# Recognition of cytochrome c553 by a nanobody

The starting design was a 119-residue nanobody set against cytochrome c553 from Pseudomonadota, on a surface formed by helices and loops.

Target sequence: MRVLAAAVLSLLLASAAAQAQDQAMAERLKPCAACHGEGGHSRDEVYYPSIAGKPQGYLQQQLRNFREGRRHNTVMAELLAPLSDDYLRAIAAYYAQQPPTLAAREPVADAALLARGAKLVREGDAARQLPACSRCHGGQLAGVQPAIPSLAGLGRDYLSAQLGAWRSGVRQALAPDCMAQIARKLDEAEINALSAYIAALPVNAQTRPAEHPDGKLPLDCGSVP

Starting nanobody: QVKLQESGGGLVQPGESLTLSCAVSVRITRIDTLGWYRQAPGKQREMVASILPNDYEIYLDSVKGRFTVSRDNTKNTVKLQMNSLKPEDTAIYYCNAIIQLPYDNEQYWGQGTQVTVSS

A model of the two together, with the target as the first chain:
Amino acid sequence: MRVLAAAVLSLLLASAAAQAQDQAMAERLKPCAACHGEGGHSRDEVYYPSIAGKPQGYLQQQLRNFREGRRHNTVMAELLAPLSDDYLRAIAAYYAQQPPTLAAREPVADAALLARGAKLVREGDAARQLPACSRCHGGQLAGVQPAIPSLAGLGRDYLSAQLGAWRSGVRQALAPDCMAQIARKLDEAEINALSAYIAALPVNAQTRPAEHPDGKLPLDCGSVP
Amino acid sequence: QVKLQESGGGLVQPGESLTLSCAVSVRITRIDTLGWYRQAPGKQREMVASILPNDYEIYLDSVKGRFTVSRDNTKNTVKLQMNSLKPEDTAIYYCNAIIQLPYDNEQYWGQGTQVTVSS
Repeated sequence: MRVLAAAVLSLLLASAAAQAQDQAMAERLKPCAACHGEGGHSRDEVYYPSIAGKPQGYLQQQLRNFREGRRHNTVMAELLAPLSDDYLRAIAAYYAQQPPTLAAREPVADAALLARGAKLVREGDAARQLPACSRCHGGQLAGVQPAIPSLAGLGRDYLSAQLGAWRSGVRQALAPDCMAQIARKLDEAEINALSAYIAALPVNAQTRPAEHPDGKLPLDCGSVP
Repeated sequence: QVKLQESGGGLVQPGESLTLSCAVSVRITRIDTLGWYRQAPGKQREMVASILPNDYEIYLDSVKGRFTVSRDNTKNTVKLQMNSLKPEDTAIYYCNAIIQLPYDNEQYWGQGTQVTVSS
């Protein structure tokens, strides 16, 4: 009885310490939650993307991109400027462990737009050397560990804005910048179709990034180890 | 199109207080982030205090506990209460407003107000 009672007490103390650590990290991350929502679950996907459940390598690279000026946003850059690489890693780890932001499948009234987006996602365009989006981002666009983000359920205008920013060079990533290469091959109609299709994809409680790519990636990407 | 006008700067001795005020030409409820930056001679501009969405306040570590940022939606002003001033707080202080857009943000600055803390 004394050995069993000591083991139960040790487990109860470990649970309380873990709960206190999670609460302390949530308090430190309140500046992030002011825009991205508690646990990285945005209340306004047009302006502030959900960051919950994305691969840690992706999140860590975005934090560095904002801090170092490859990706532009004044508030993100100012919040991140004084932070160490180790602390950026801790932020990224915290959000990567959060459950994904749920998204129901949305009906798309424009079936032709949806079909055009779906075709680009699944097939790309071999004549332009445009790989299928699913070759990197996974078959359900749920992302791929360690560094390829989920796209499913992100806001339509946010997706259009990011593709446009890469296309124009306002958004950059570590060389070779795969998404810049992709975005520069897309026209406005294709960005519209991709954004509409991808934003309509569902995310449920079991949606997770794939553990590794399904084969060799079609591009050499500086952001993917 | 957003105009910001600071006031309240001046010369003070260490340990004294100042209140900076910033008049904003549009309703501040339409602005996502309001705050104060400073630039000392020969240094880069740094964020001092900001009000984020949901009224969450952030501060530069060296001013925490001494400075308080606030806004008055009725008067359309942003204030910085600066207590226990030190010579290292000497700088031009700028009011800043940020409106978030889907792809970036729009940032607006005041002309700045000088704060000098004698050594």

The structures and binding effects described here are model predictions, and experiments might show otherwise. Residues are numbered sequentially along each chain, without an antibody scheme, and belong to the nanobody unless marked as the target's.

In CDR2, L52, P53, Y56 and I58 covered the helical patch of target K30, P31, A34 and C35. CDR3 lay across target Y47, Y48 and N73 to V75, with Q100 and N105 supplying hydrogen bonds, and reached target A161 through Y103. D32 in CDR1 hydrogen-bonded to target Y48, while framework Y37 rested against target E78.

## 1. N54→F

With N54→F, the design ranked lower than the start. The CDR2 asparagine had only grazed target A34, and the phenylalanine version could not be placed reliably, leaving no contacts to explain the decline. The starting design remained the incumbent, the best so far.

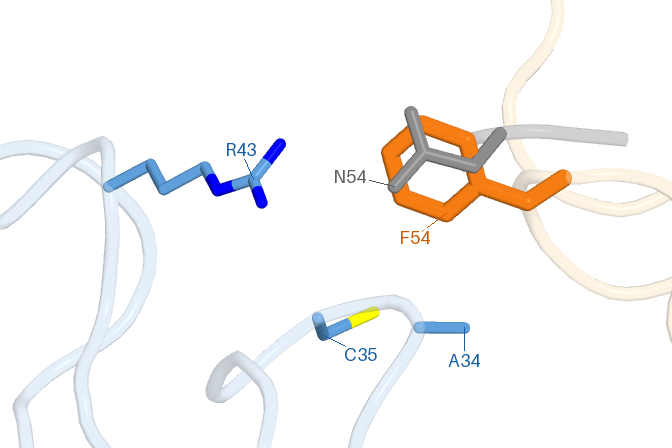
N54→F near target A34, C35 and R43, with the old side chain in gray, the new one in orange and target residues in blue. The close-ups each come from a single predicted structure, whose polar contacts are dashed; only those that persist from model to model count as bonds in the text.

## 2. N105→Y

N105→Y reduced predicted binding and was discarded. This CDR3 asparagine had hydrogen-bonded to target N73 and T74, whereas tyrosine left the binding arrangement uncertain. A bulky ring probably could not reproduce the close approach of a short polar side chain.

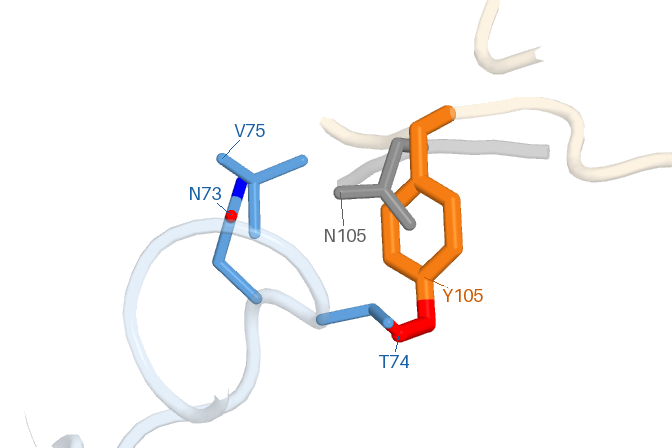
N105→Y beside target N73, T74 and V75.

## 3. L52→D

The modelled interaction got weaker with L52→D. Leucine in CDR2 had lain against target P31 and A34, and no dependable pose emerged for aspartate. Those nonpolar side chains would likely offer a carboxylate little compensation for shedding its water. Leucine stayed.

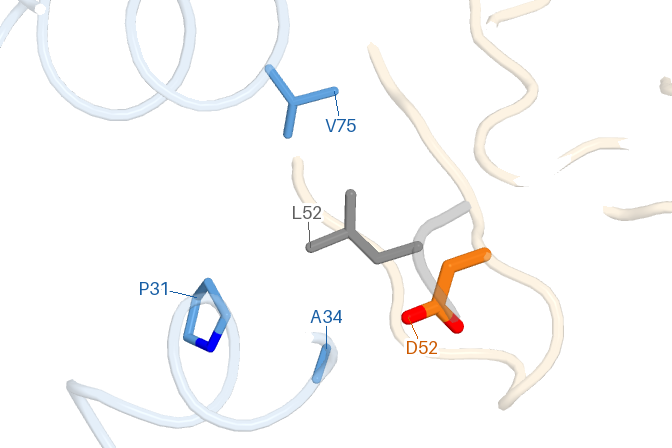
L52→D near target P31, A34 and V75, with the variant laid onto the earlier design's pose.

## 4. L101→K

L101→K ranked lower and was set aside. The CDR3 leucine had made only glancing contact with target Y47, and the lysine design had no trustworthy placement. The added charge may have been unwelcome, but the contacts did not establish a cause.

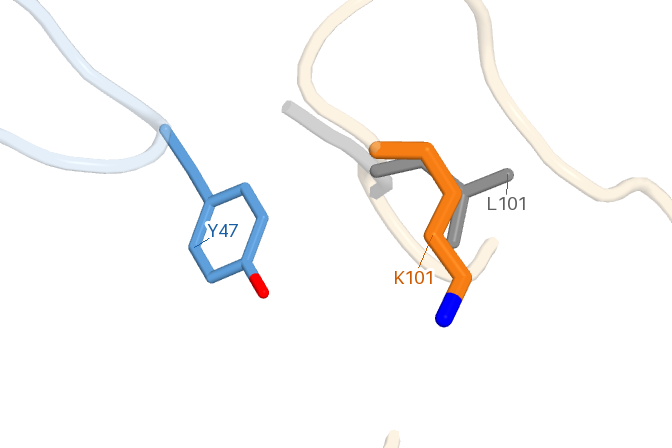
L101→K beside target Y47.

## 5. I31→H

I31→H improved predicted binding, making this design the incumbent. Isoleucine in CDR1 had found no consistent partner. Histidine nestled against target D44 and Y47 and made a backbone hydrogen bond to target Y48. Its flat, polar ring plausibly suited this acidic and aromatic loop better than a branched hydrocarbon did.

Other contacts shifted too. R30 formed a salt bridge with target D44, Y37 hydrogen-bonded to target E78, and P53 met target Y48. Meanwhile, L52 left target A34, and the hydrogen bonds from D32 to target Y48 and from Q100 to target N73 disappeared.

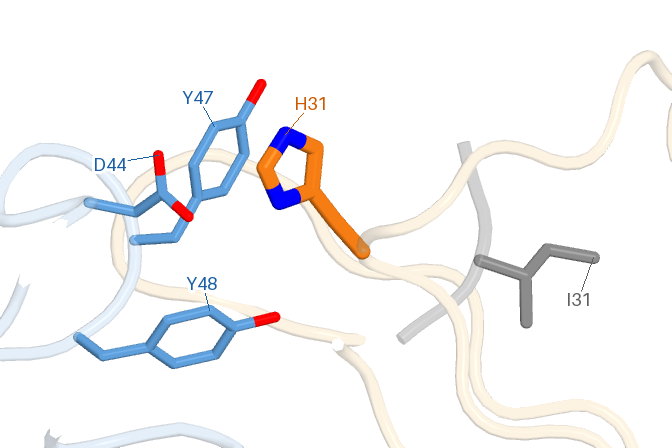
I31→H with target D44, Y47 and Y48, the old binder laid onto the new pose.

## 6. I58→R + N105→D

Together, I58→R + N105→D made the modelled interaction stronger, and both were carried forward. In CDR2, isoleucine had merely brushed target P31 and L79. The longer, positively charged arginine formed a salt bridge with target E78 and lay against target L79.

In CDR3, aspartate preserved the hydrogen bonds to target N73 and T74, packed against both, and added bonds to the backbone of target T74 and V75. A carboxylate is well suited to accepting hydrogen bonds from backbone NH groups. L52 also regained target A34. This comparison could not divide the credit between the changes.

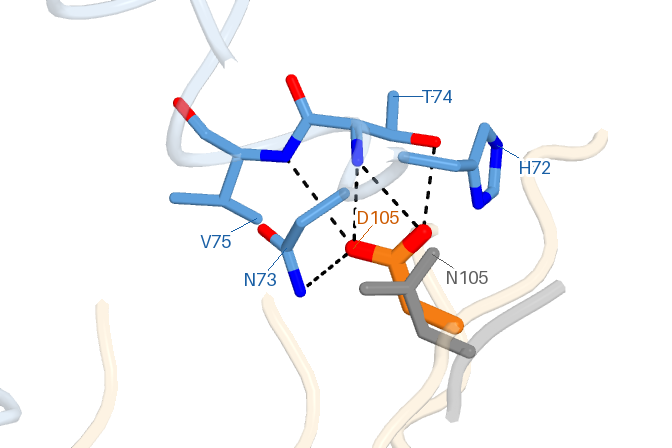
N105→D among target H72, N73, T74 and V75.

## 7. P102→K

Predicted binding was essentially unchanged by P102→K, so the incumbent stood. The CDR3 proline had touched target V46 and Y47, and lysine kept only the former. Hydrogen bonds from H31 to target D44 and from D105 to target N73 were also lost. The contacts did not reveal why these losses cost so little.

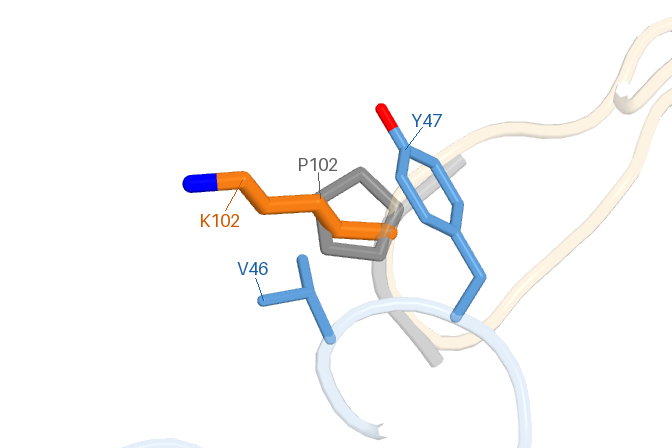
P102→K beside target V46 and Y47.

## 8. L101→F

The L101→F design ranked about level with the incumbent and was not adopted. Phenylalanine, like leucine, only skimmed target Y47, suggesting that the larger ring found no useful extra surface.

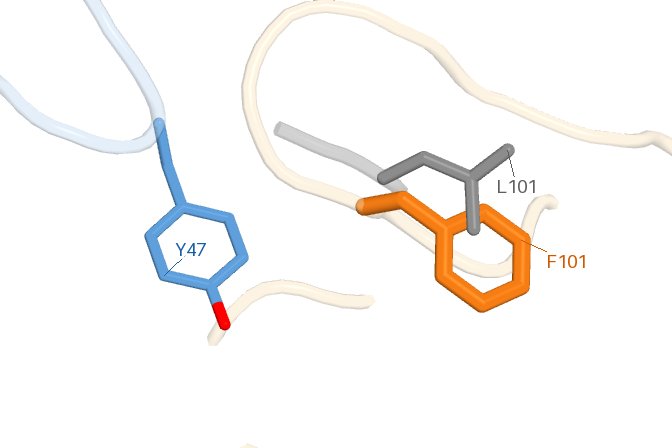
L101→F next to target Y47.

## 9. L52→D

Tried on the current incumbent, L52→D made the modelled interaction far weaker. Leucine's packing against target P31 and A34 again gave way to an unresolved pose. Declines in both backgrounds suggested that this patch favored a nonpolar partner over an acid, and L52 was retained.

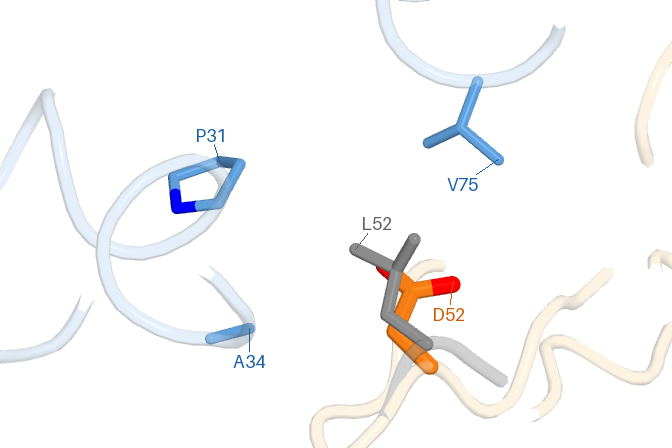
L52→D with target P31, A34 and V75.

## 10. L101→T

L101→T ranked higher and became the incumbent. Threonine had the same marginal contact with target Y47 as leucine, so the gain had no local explanation. Elsewhere, Q100 recovered its hydrogen bond to target N73 while leaving target Y48, and H31 exchanged its backbone hydrogen bond to target Y48 for a side-chain one.

A small, β-branched residue may have helped CDR3 settle in a way that lysine and phenylalanine had not.

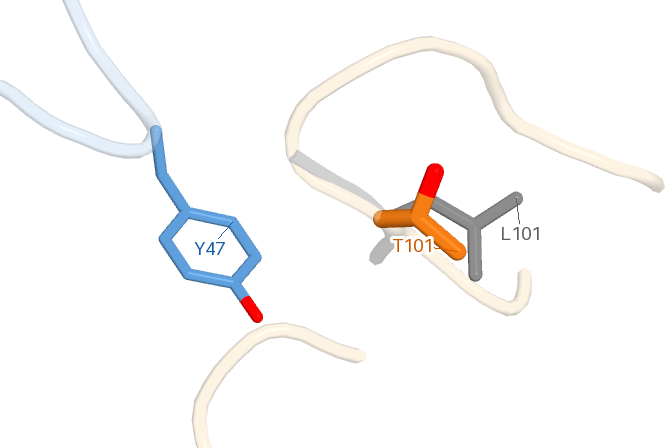
L101→T alongside target Y47.

## 11. N54→F

On its return, N54→F improved predicted binding and was kept. Asparagine had by now been hydrogen-bonding to the backbone of target A34. Phenylalanine instead lay against target R43 and Y48, whose guanidinium and aromatic groups can both partner a ring. H31 gained packing against target D44, while R30 lost its salt bridge to that residue.

The same change had ranked lower in design 1. The intervening changes presumably created a setting in which the ring could fit, although which of them mattered was not isolated.

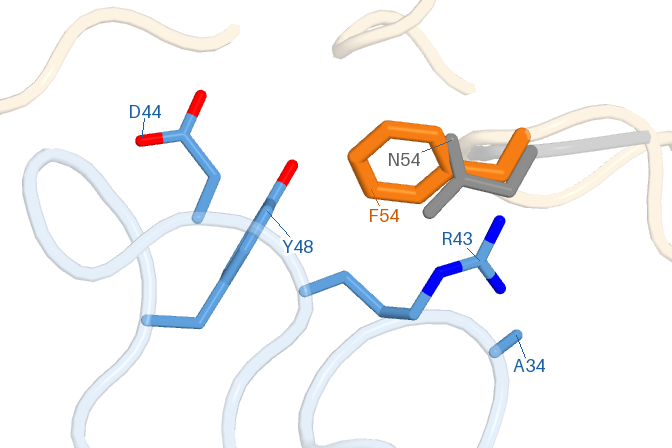
N54→F among target A34, R43, D44 and Y48.

## 12. D105→N

The reversion D105→N weakened the modelled interaction. Asparagine still touched target N73 and bonded to the side chain and backbone of target T74, but it lost the hydrogen bond to target N73 and the packing against target T74. This isolated a contribution from aspartate, which stayed, while leaving the separate value of R58 unknown.

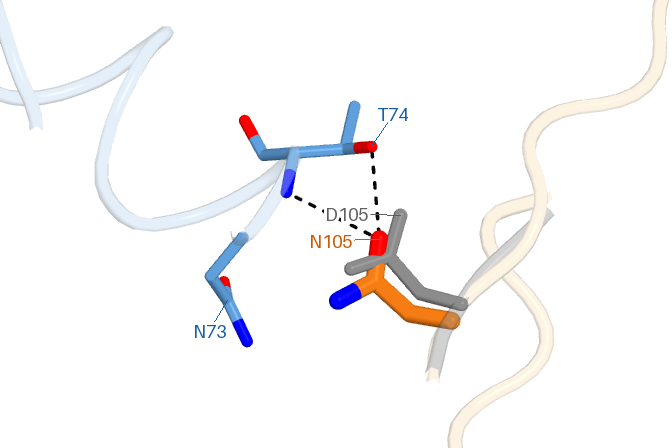
D105→N beside target N73 and T74.

## 13. H31→I

Predicted binding was greatly reduced by H31→I. Histidine had hydrogen-bonded to target D44 and Y48 and packed against both, as well as target Y47. Isoleucine held no lasting contact. Packing was also lost between L52 and target P31, F54 and target Y48, and P102 and target V46.

D32 and Q100 renewed their contacts with target Y48, and Y37 packed against target E78, but these gains evidently fell short. Histidine appeared to support the wider interface and was retained.

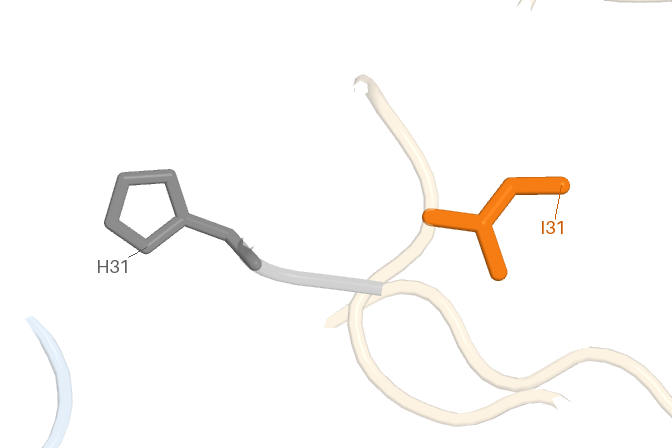
H31→I, with the old binder laid onto the new pose and no target residue near enough to draw.

## 14. Y56→H

Y56→H ranked lower, leaving tyrosine in place. Both rings at this CDR2 position rested against target K30, P31 and A34, so a loss of partners could not explain the result. The smaller, more polar histidine may have covered the same patch less effectively.

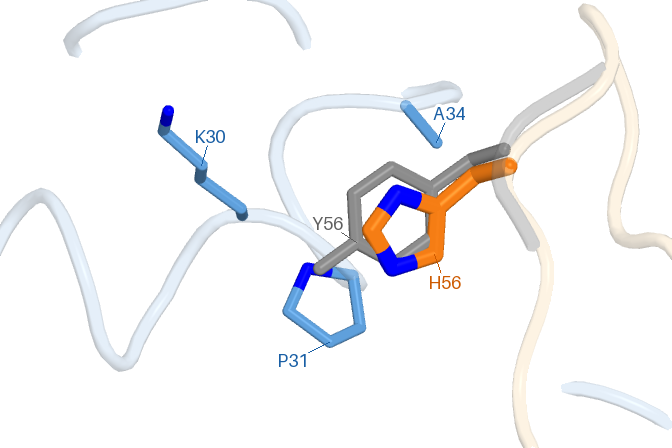
Y56→H against target K30, P31 and A34.

## 15. F54→D

With F54→D, the modelled interaction got weaker, and the incumbent held. Aspartate traded the ring's packing against target R43 and Y48 for a salt bridge with target R43 and contact with target A34. R30 regained its salt bridge to target D44, and the bond between H31 and target Y48 reverted to a backbone one. Aromatic packing seemed worth more here than the charge pairs, perhaps because charged groups are costly to strip of water.

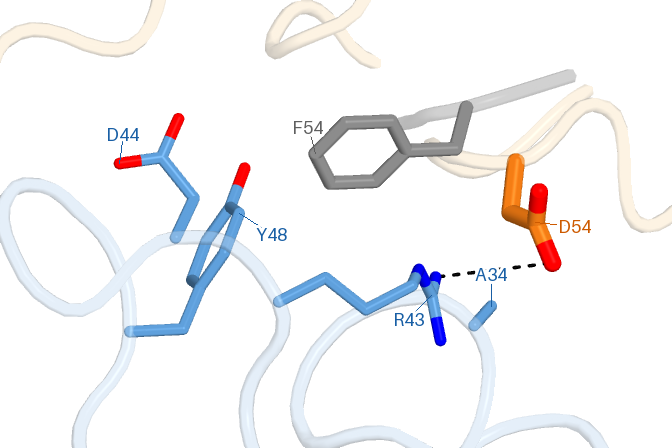
F54→D among target A34, R43, D44 and Y48.

## The final design and what the target wanted

Design 11 was the best overall and ranked far higher than the start, with a confidently predicted interface. It carried I31→H + N54→F + I58→R + L101→T + N105→D.

Final nanobody: QVKLQESGGGLVQPGESLTLSCAVSVRITRHDTLGWYRQAPGKQREMVASILPFDYERYLDSVKGRFTVSRDNTKNTVKLQMNSLKPEDTAIYYCNAIIQTPYDDEQYWGQGTQVTVSS

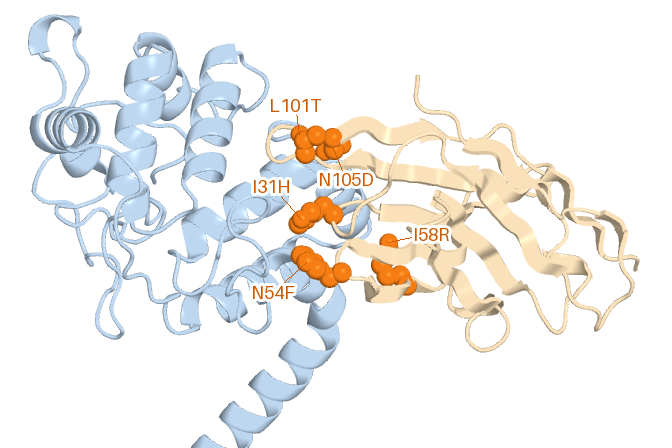
The whole final complex, with the target in pale blue, the binder in pale orange and side chains that differ from the start as orange spheres.

The predictions favored polar anchors in CDR1 and CDR3: histidine at 31 against target D44, Y47 and Y48, and a short carboxylate at 105 against target N73 and T74. In CDR2, they favored nonpolar leucine at 52 and a broad tyrosine ring at 56 over the helix around target P31. Phenylalanine at 54, facing target R43 and Y48, helped only once other changes were present. R58 complemented target E78 in charge, though it was never tested alone, and threonine was preferred at 101, apparently for indirect reasons.

The predictions argued most strongly against aspartate at 52 and a return to isoleucine at 31. They also disfavored aspartate at 54, histidine at 56, lysine at 101, and tyrosine or asparagine at 105. Lysine at 102 and phenylalanine at 101 were tolerated but brought no predicted gain.